Reshaping a minibinder for a halobacterial output domain

The starting design is an 85-residue minibinder that lays its second strand along a strand of the target and brings two helices up beside it. The target is a Halobacterial output domain-containing protein from Halobacteria, possibly just one domain of it. All the structures and binding effects here are computed predictions, not measurements.

Target sequence: MTLHTTHRSSPVVPRIIELIAEADGVDPTSMTPPLADVVDPDALNELIEHGTDDADRTFEVRFSYRGYEVVVTDDGDVSLE

Starting binder: SNTIEAEVKVPAEEGEPDKGVSLQITISYNIENMSLEEFLRSSEEELEELKKIKREKGKSKRFRRFYRRVIKAVRLIIEQVKAQQ

This is the structural model for those sequences.
């Protein structure tokens, strides 16, 4: 059975926030500084969303936030180092 | 098989540091059975698409700066590959 009944592009910025909030054990709404102080969230989301249309190209965006090195790839994968 | 990987890192904006932020963009390409000429052509097309997104009305200054860094990374890769021919 192929299920795409709830398929949506998942914005990467909310996933970054959830991942770090979980890693730090804090409420996402209490995270300081806001992620927007570090990287433009609309630009990051749009780059990742549009970048996934090119199967032969990979973008990685790396930045420091709350003591983690956040790594985002153009396929939407998020990892903390 | 033939694989072309190109990686370029663009450091934080030169001369305009955002306080407390280190943004690094890494671009890599994995290309199988694609000629070097086809790689360059598709890269130029991607570059034009990125420029269109950057020029869209209503985008903030920070949005455009982010895309400028991405565009620079792609342009550097194209230049490096062309220099090898």
């Amino acid at each position: 059975m192929t299920l795409h009944t709830t398929h949506r592009s998942s914005p990467v910025v909310p996933r970054i926030i959830e991942l770090i909030a979980e890693a730090d054990g804090v409420d996402p709404t209490s995270m300081t500084p806001p992620l927007a102080d570090v990287v433009d969230p609309d630009a990051l989301n749009e780059l990742i969303e549009h970048g996934t249309d090119d199967a032969d190209r990979t973008f990685e965006v790396r930045f420091s936030y709350r003591g983690y090195e956040v790594v985002v790839t153009d396929d939407g994968d998020v990892s903390l180092e | 098989s033939n694989t072309i990987e190109a990686e370029v890192k663009v450091p934080a904006e030169e001369g305009e540091p955002d306080k407390g932020v280190s943004l690094q963009i890494t671009i890599s390409y994995n290309i199988e059975n694609m000629s070097l000429e086809e790689f360059l052509r598709s890269s130029e097309e991607e570059l034009e698409e990125l420029k269109k997104i950057k020029r869209e009305k209503g985008k903030s200054k920070r949005f455009r700066r982010f895309y400028r860094r991405v565009i620079k990374a792609v342009r550097l890769i194209i230049e490096q590959v062309k220099a090898q021919q």

Binder residues Q24, T26, S28 and N30 make backbone hydrogen bonds with target R62, E60, T58 and D56. The binder's second helix sets F63, F66, Y67 and V70 against a target helix around A43 and L47, while its first helix passes target H50 and R57. Each trial alters the current lead, the best design so far. Substitutions are always in the binder, and target residues are identified as such.

Were the binder to carry L23I/Y29E/Y67P, how would it fare? Likely far worse than the starting design. Originally, L23 rests against target V61, Y29 against target R57, and Y67 against target A43 and L47. The variant has no reliable predicted placement, so its contacts cannot be read. Proline inside a helix is a natural suspect because it interrupts backbone hydrogen bonding, but the three substitutions cannot be separated.

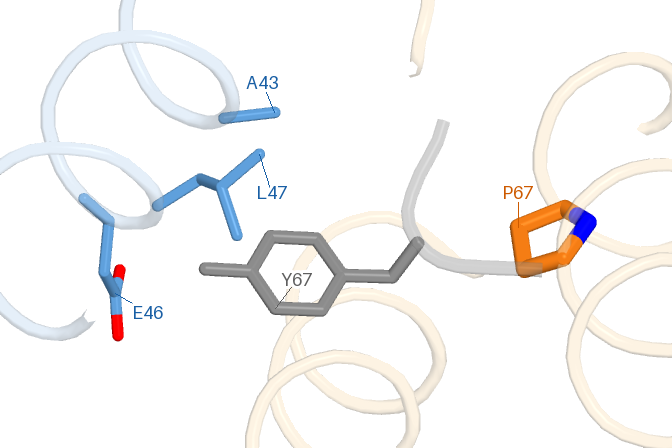
Y67P near target A43, E46 and L47, with the variant overlaid on the earlier pose, the old side chain gray, the new one orange and target residues blue. Dashes in these pictures mark polar contacts in a single prediction; the description keeps to bonds found in a majority of the models.

Is the S22A variant predicted to be the better binder? Yes, and it becomes the current lead. This strand position only grazes target R62 and F63, with either side chain. Elsewhere, binder N33 gains a hydrogen bond to target D56, F39 meets target R57, and binder E46 is no longer close to the like charge of target D54. Any benefit seems indirect, since the local contacts do not explain it.

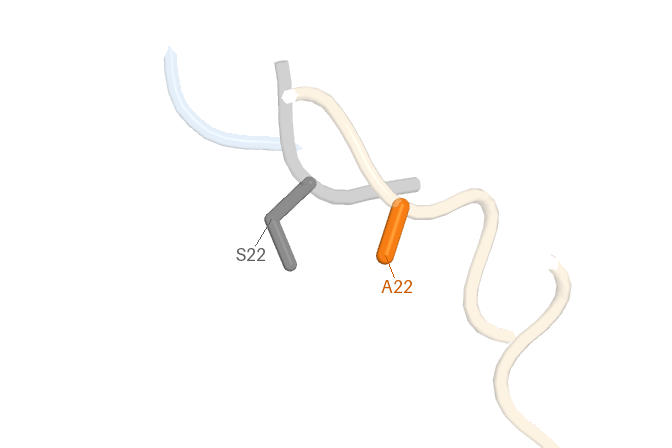
S22A, with no target residue near enough to be drawn.

Would you expect S42N/E46F/Y67F to help the binder engage the target? Yes, it should help, and all three are carried forward. In the first helix, N42 keeps serine's hydrogen bond to target R57 and adds one to target D54. F46 lies against target R57, which the glutamate hardly reached. In the second helix, F67 gives up tyrosine's hydrogen bond to the backbone of target L47 but covers target A43, E46 and L47. Broader nonpolar contact may contribute, though no single substitution can take the credit.

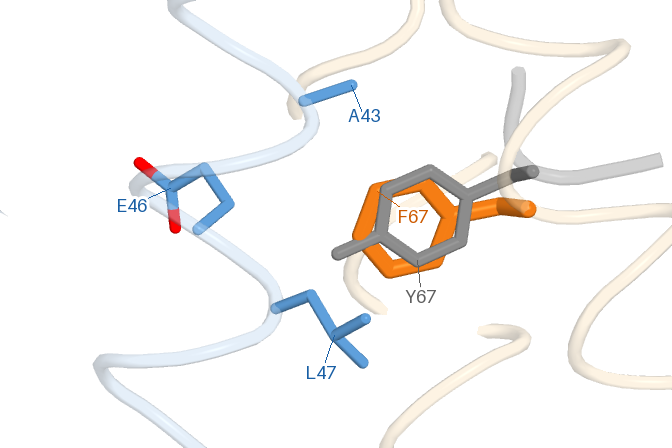
Y67F beside target A43, E46 and L47.

True or false: K57Y/F63E/F67H is predicted to favor binding over the current lead. False; it should disfavor binding, and is dropped. Y57 trades lysine's salt bridge with target E46 for a hydrogen bond to target H50, and H67 hydrogen bonds to target E46. Meanwhile, binder position 63 exchanges a ring lying across the target helix for a negative charge near target D40, D42 and E46. Repulsion there plausibly outweighs the new bonds, although it is not tested alone.

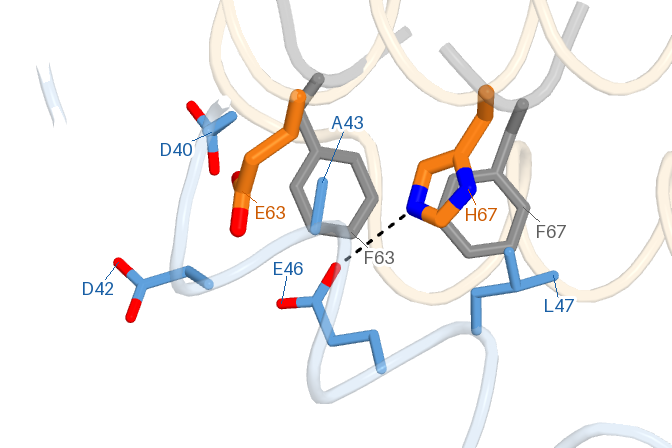
F63E/F67H with target D40, D42, A43, E46 and L47.

How would a binder carrying Y29L fare? Likely worse than the current lead, which stays. The tyrosine on the binder's pairing strand lies against target R57, whereas leucine finds no lasting contact. An aromatic face suits arginine's flat, charged end, and a shorter, branched side chain is probably a poor replacement.

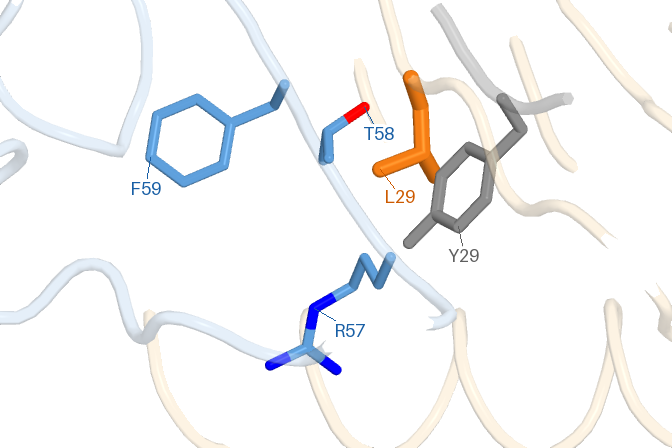
Y29L near target R57, T58 and F59, with the old binder overlaid on the new pose.

Is I53A predicted to make the better binder? Yes, and it joins the current lead. Isoleucine in the first helix touches target E46 and H50, while alanine keeps only the contact with E46. Binder E49 now hydrogen bonds to target H50, and A12 reaches target V38, though N42 loses its bond to target D54. Less bulk may let the helix settle more comfortably beside the histidine, and alanine also suits helices well.

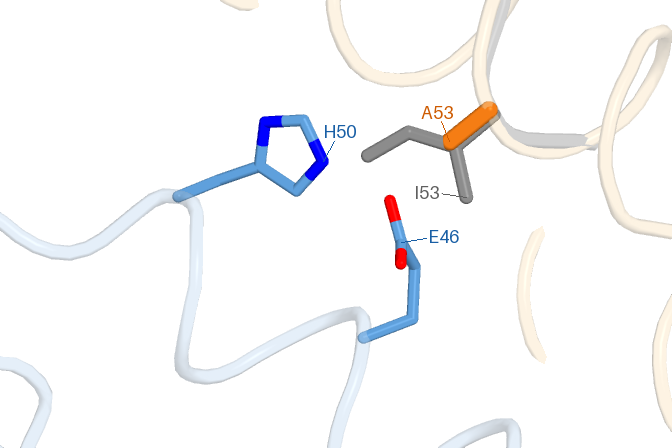
I53A next to target E46 and H50.

Would you expect I27S to help engagement? No, it should hinder it, so isoleucine stays. I27 sits against target F59, while serine instead hydrogen bonds to the backbone of target D56. The whole pose shifts: binder position 22 now pairs with target R62, and Q24 with target E60. The isoleucine probably acts as a hydrophobic anchor that keeps the strands in register.

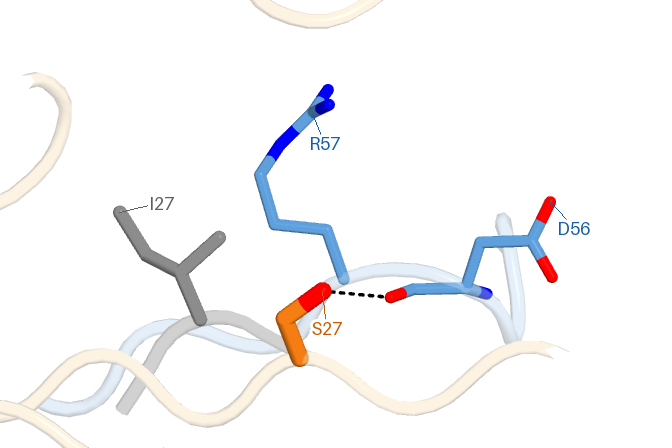
I27S near target D56 and R57, with the old binder overlaid on the new pose.

True or false: L23E is predicted to favor binding. False; it should strongly disfavor it, and is set aside. On the binder's strand, leucine nestles among target V39, V61 and F63, but glutamate retains only V39. The likely cost is both lost hydrophobic contact and a charge placed in a greasy patch, where it is poorly solvated.

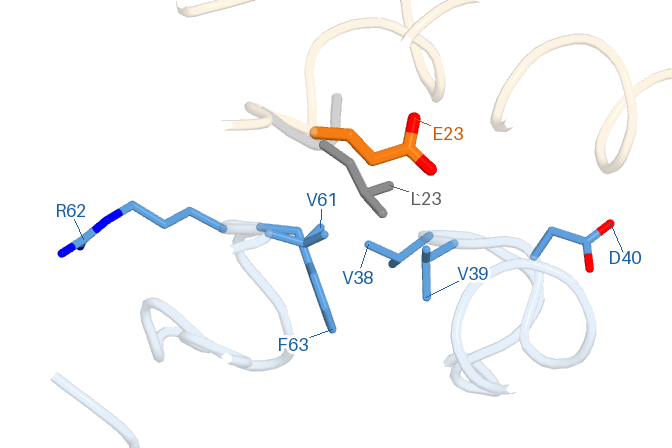
L23E with target V38, V39, D40, V61, R62 and F63.

Were the binder to carry Y29F, how would it compare? Likely on par with the current lead, which keeps its tyrosine. Phenylalanine lies against target R57 just as tyrosine does. Taken with the leucine result, this suggests that the ring matters and the hydroxyl is dispensable.

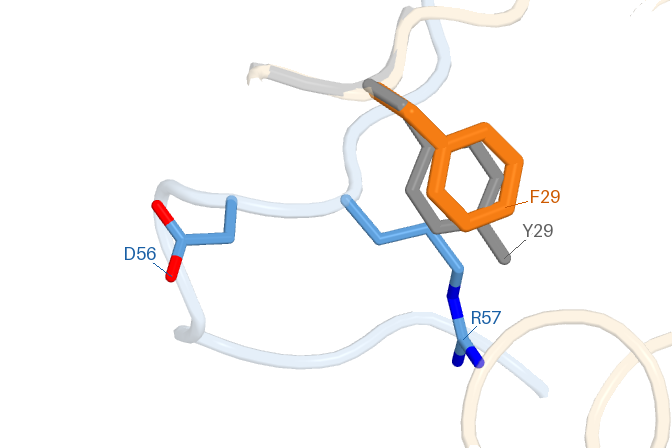
Y29F beside target D56 and R57.

Is the L23V/Q24D/K57H variant predicted to bind better? No, it is predicted to be comparable and is not adopted. V23 still touches target V39 and F63, though it misses V61. D24 preserves the pairing with target R62, which uses only backbone atoms. H57 stays against target E46 without lysine's salt bridge. Unless the effects cancel, a smaller hydrophobe at 23 and the loss of that bridge both seem tolerable.

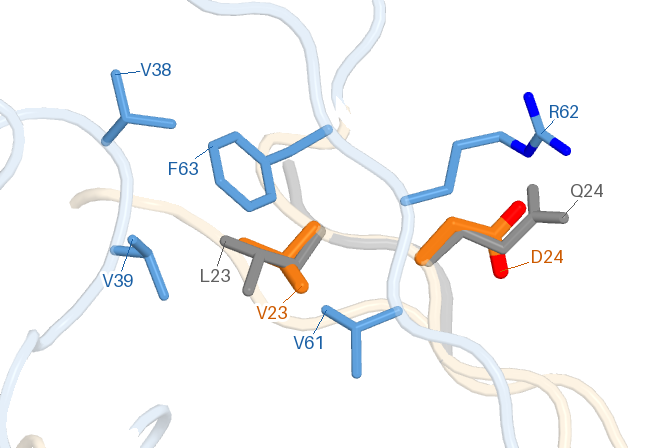
L23V/Q24D with target V38, V39, V61, R62 and F63.

Would you expect Y29F/F46D/A83K to help? No, it should hinder engagement, and the current lead stands. F29 stays against target R57, and position 83 in the second helix has no steady contact before or after. D46 forms a salt bridge with target R57 in place of phenylalanine's contact with target R57 and F59. Since Y29F alone looks neutral, losing the ring at 46 is the likeliest cause, though A83K is not ruled out.

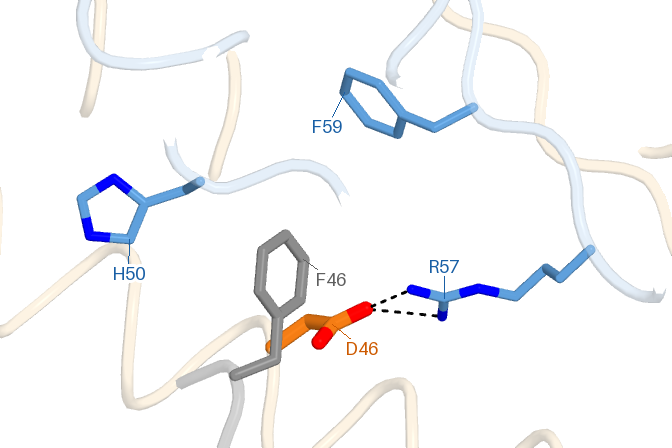
F46D near target H50, R57 and F59.

True or false: A22M/F63H/F67I is predicted to favor binding. False; it should be strongly unfavorable, and none is kept. Methionine, like alanine, only brushes target R62 and F63. H63 still meets target A43 and E46, but loses the contact with target D42 and the backbone hydrogen bond to target D40. I67 keeps no steady hold where phenylalanine covered target A43, E46 and L47. Thinner coverage of the target helix is a plausible explanation, with the blame impossible to divide.

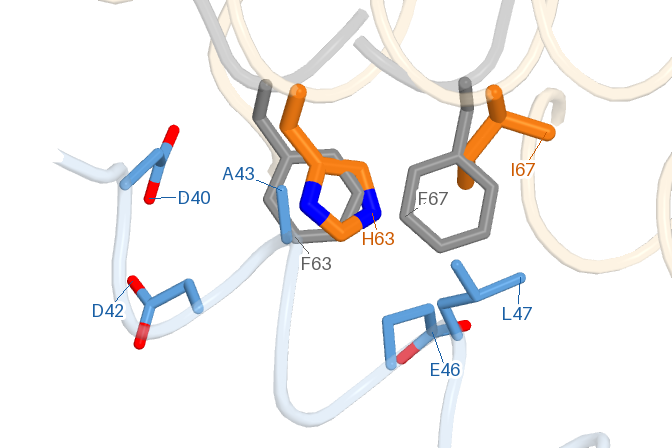
F63H/F67I with target D40, D42, A43, E46 and L47.

How would the binder fare with E49D? Likely on par with the current lead, so glutamate remains. E49 in the first helix hydrogen bonds to target H50, which the shorter aspartate scarcely reaches. That bond seems to contribute little, so it is unlikely to be the whole reason for the predicted gain from I53A.

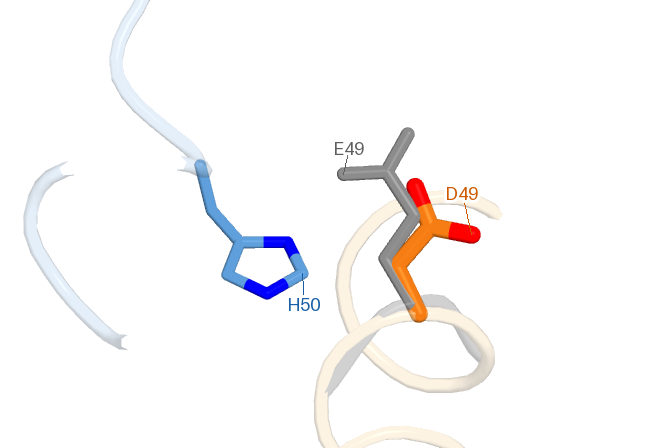
E49D beside target H50.

Is R62E predicted to give the better binder? No, it is predicted to be comparable and is not retained. Arginine in the binder's second helix hydrogen bonds to the backbone of target A36 and leans on target D40. Glutamate only grazes D40, while binder S60 gains a hydrogen bond to it. Reversing a charge beside an acidic residue looks risky, but this side chain may be free to turn toward solvent.

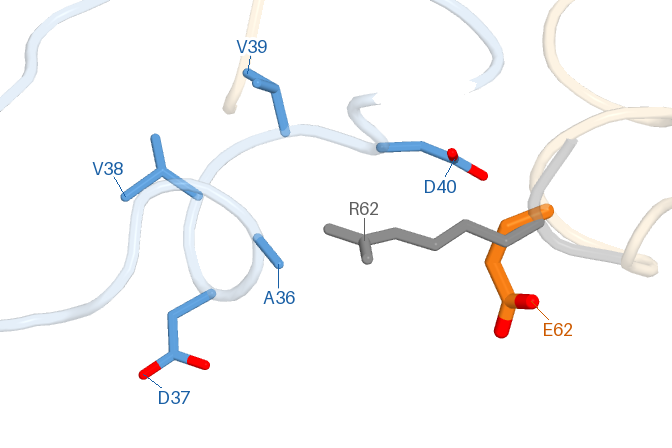
R62E near target A36, D37, V38, V39 and D40.

Would you expect V70Y to help engagement? No, it should hinder it badly, so valine stays. Both side chains touch target L47 from the second helix, but with tyrosine, binder F46 loses target F59 and E49 loses its bond to target H50. The large ring may crowd a space that fits valine and disturb its neighbors, although the contacts do not directly show a clash.

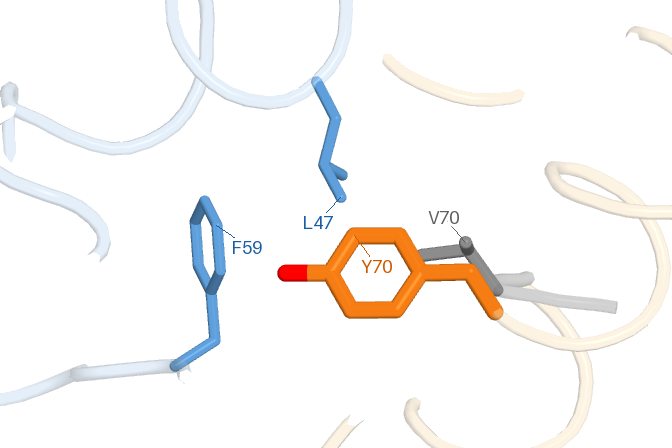
V70Y with target L47 and F59.

True or false: A22R is predicted to favor binding. False; binding should be about the same, and alanine is kept. Arginine skims target V38 and S64 as well as R62 and F63, without a firm interaction. This strand position apparently has room for a long side chain but offers it little to hold.

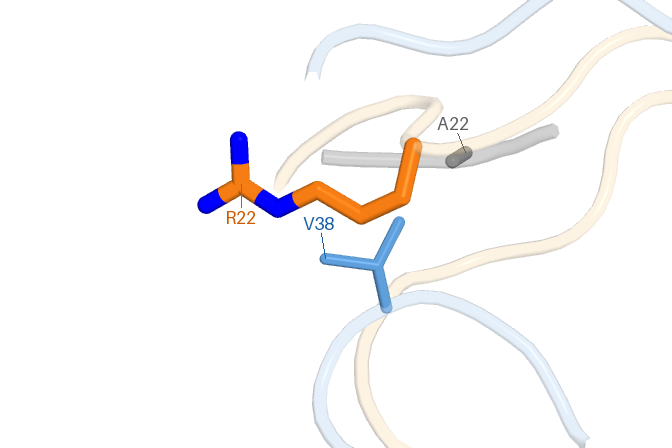
A22R near target V38.

Were the binder to carry R62K, how would it do? Likely on par with the current lead, which is unchanged. Lysine keeps the contact with target D40 and gives up arginine's hydrogen bond to the backbone of target A36. As with glutamate here, losing that bond appears to cost little.

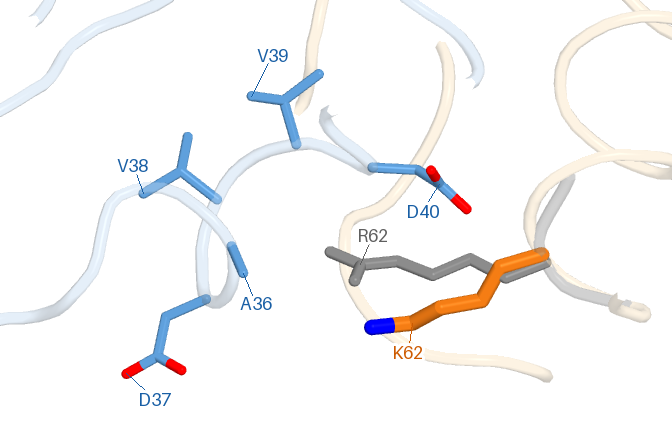
R62K near target A36, D37, V38, V39 and D40.

Is the Q24E/T26K/F46Y variant predicted to be the better binder? No, it is predicted to be worse and is dropped. E24 and K26 maintain the backbone pairing with target R62 and E60. Y46 still lies against target R57, but touches target H50 in place of F59. Losing F59 echoes the variant with aspartate at 46, although the new charges on the strand could also be responsible.

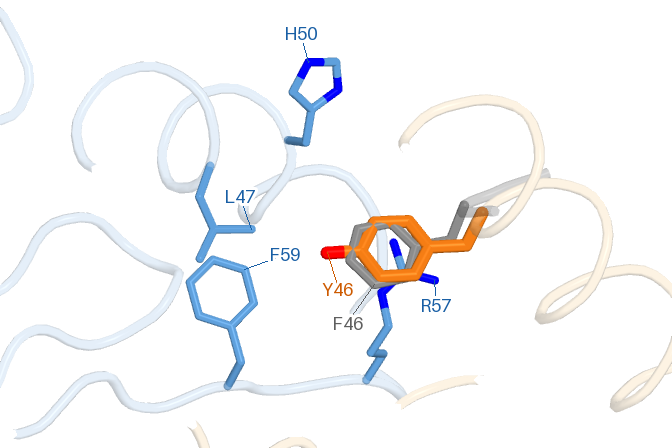
F46Y with target L47, H50, R57 and F59.

The best design overall carries S22A/S42N/E46F/I53A/Y67F. It is predicted to bind far better than the starting design, with a confidently modelled interface.

Final binder: SNTIEAEVKVPAEEGEPDKGVALQITISYNIENMSLEEFLRNSEEFLEELKKAKREKGKSKRFRRFFRRVIKAVRLIIEQVKAQQ

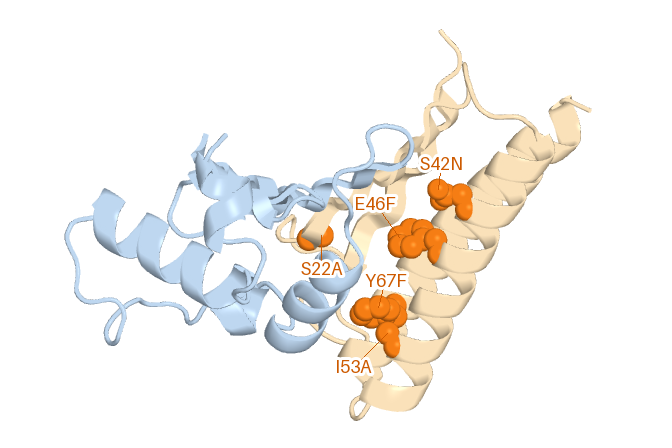
The final complex, with the target pale blue, the binder pale orange and side chains that differ from the start as orange spheres.

For this target, the predictions favor a binder strand that pairs through positions 24, 26, 28 and 30, anchored by hydrophobic side chains. Leucine at 23 fits against target V39, V61 and F63, with valine apparently tolerated, and isoleucine at 27 meets target F59. An aromatic ring at 29 suits target R57, as does phenylalanine at 46, though the evidence for 46 comes from combined substitutions.

Along the target helix, the favored design sets phenylalanines at binder positions 63, 66 and 67 over the surface around target A43 and L47, with a compact valine at 70. Position 66 is never varied, and 63 and 67 change only in groups. Alanine is preferred to isoleucine at 53 and to serine at 22, while positions 49 and 62 accept the alternatives tried.

The predictions argue against glutamate at 23, serine at 27, leucine at 29 and a bulky ring at 70. Less directly, they warn against a negative charge at 63 beside the target's acidic residues and proline within the second helix. Across these trials, well-fitted nonpolar contacts appear to matter more to predicted binding than any single side-chain hydrogen bond or salt bridge.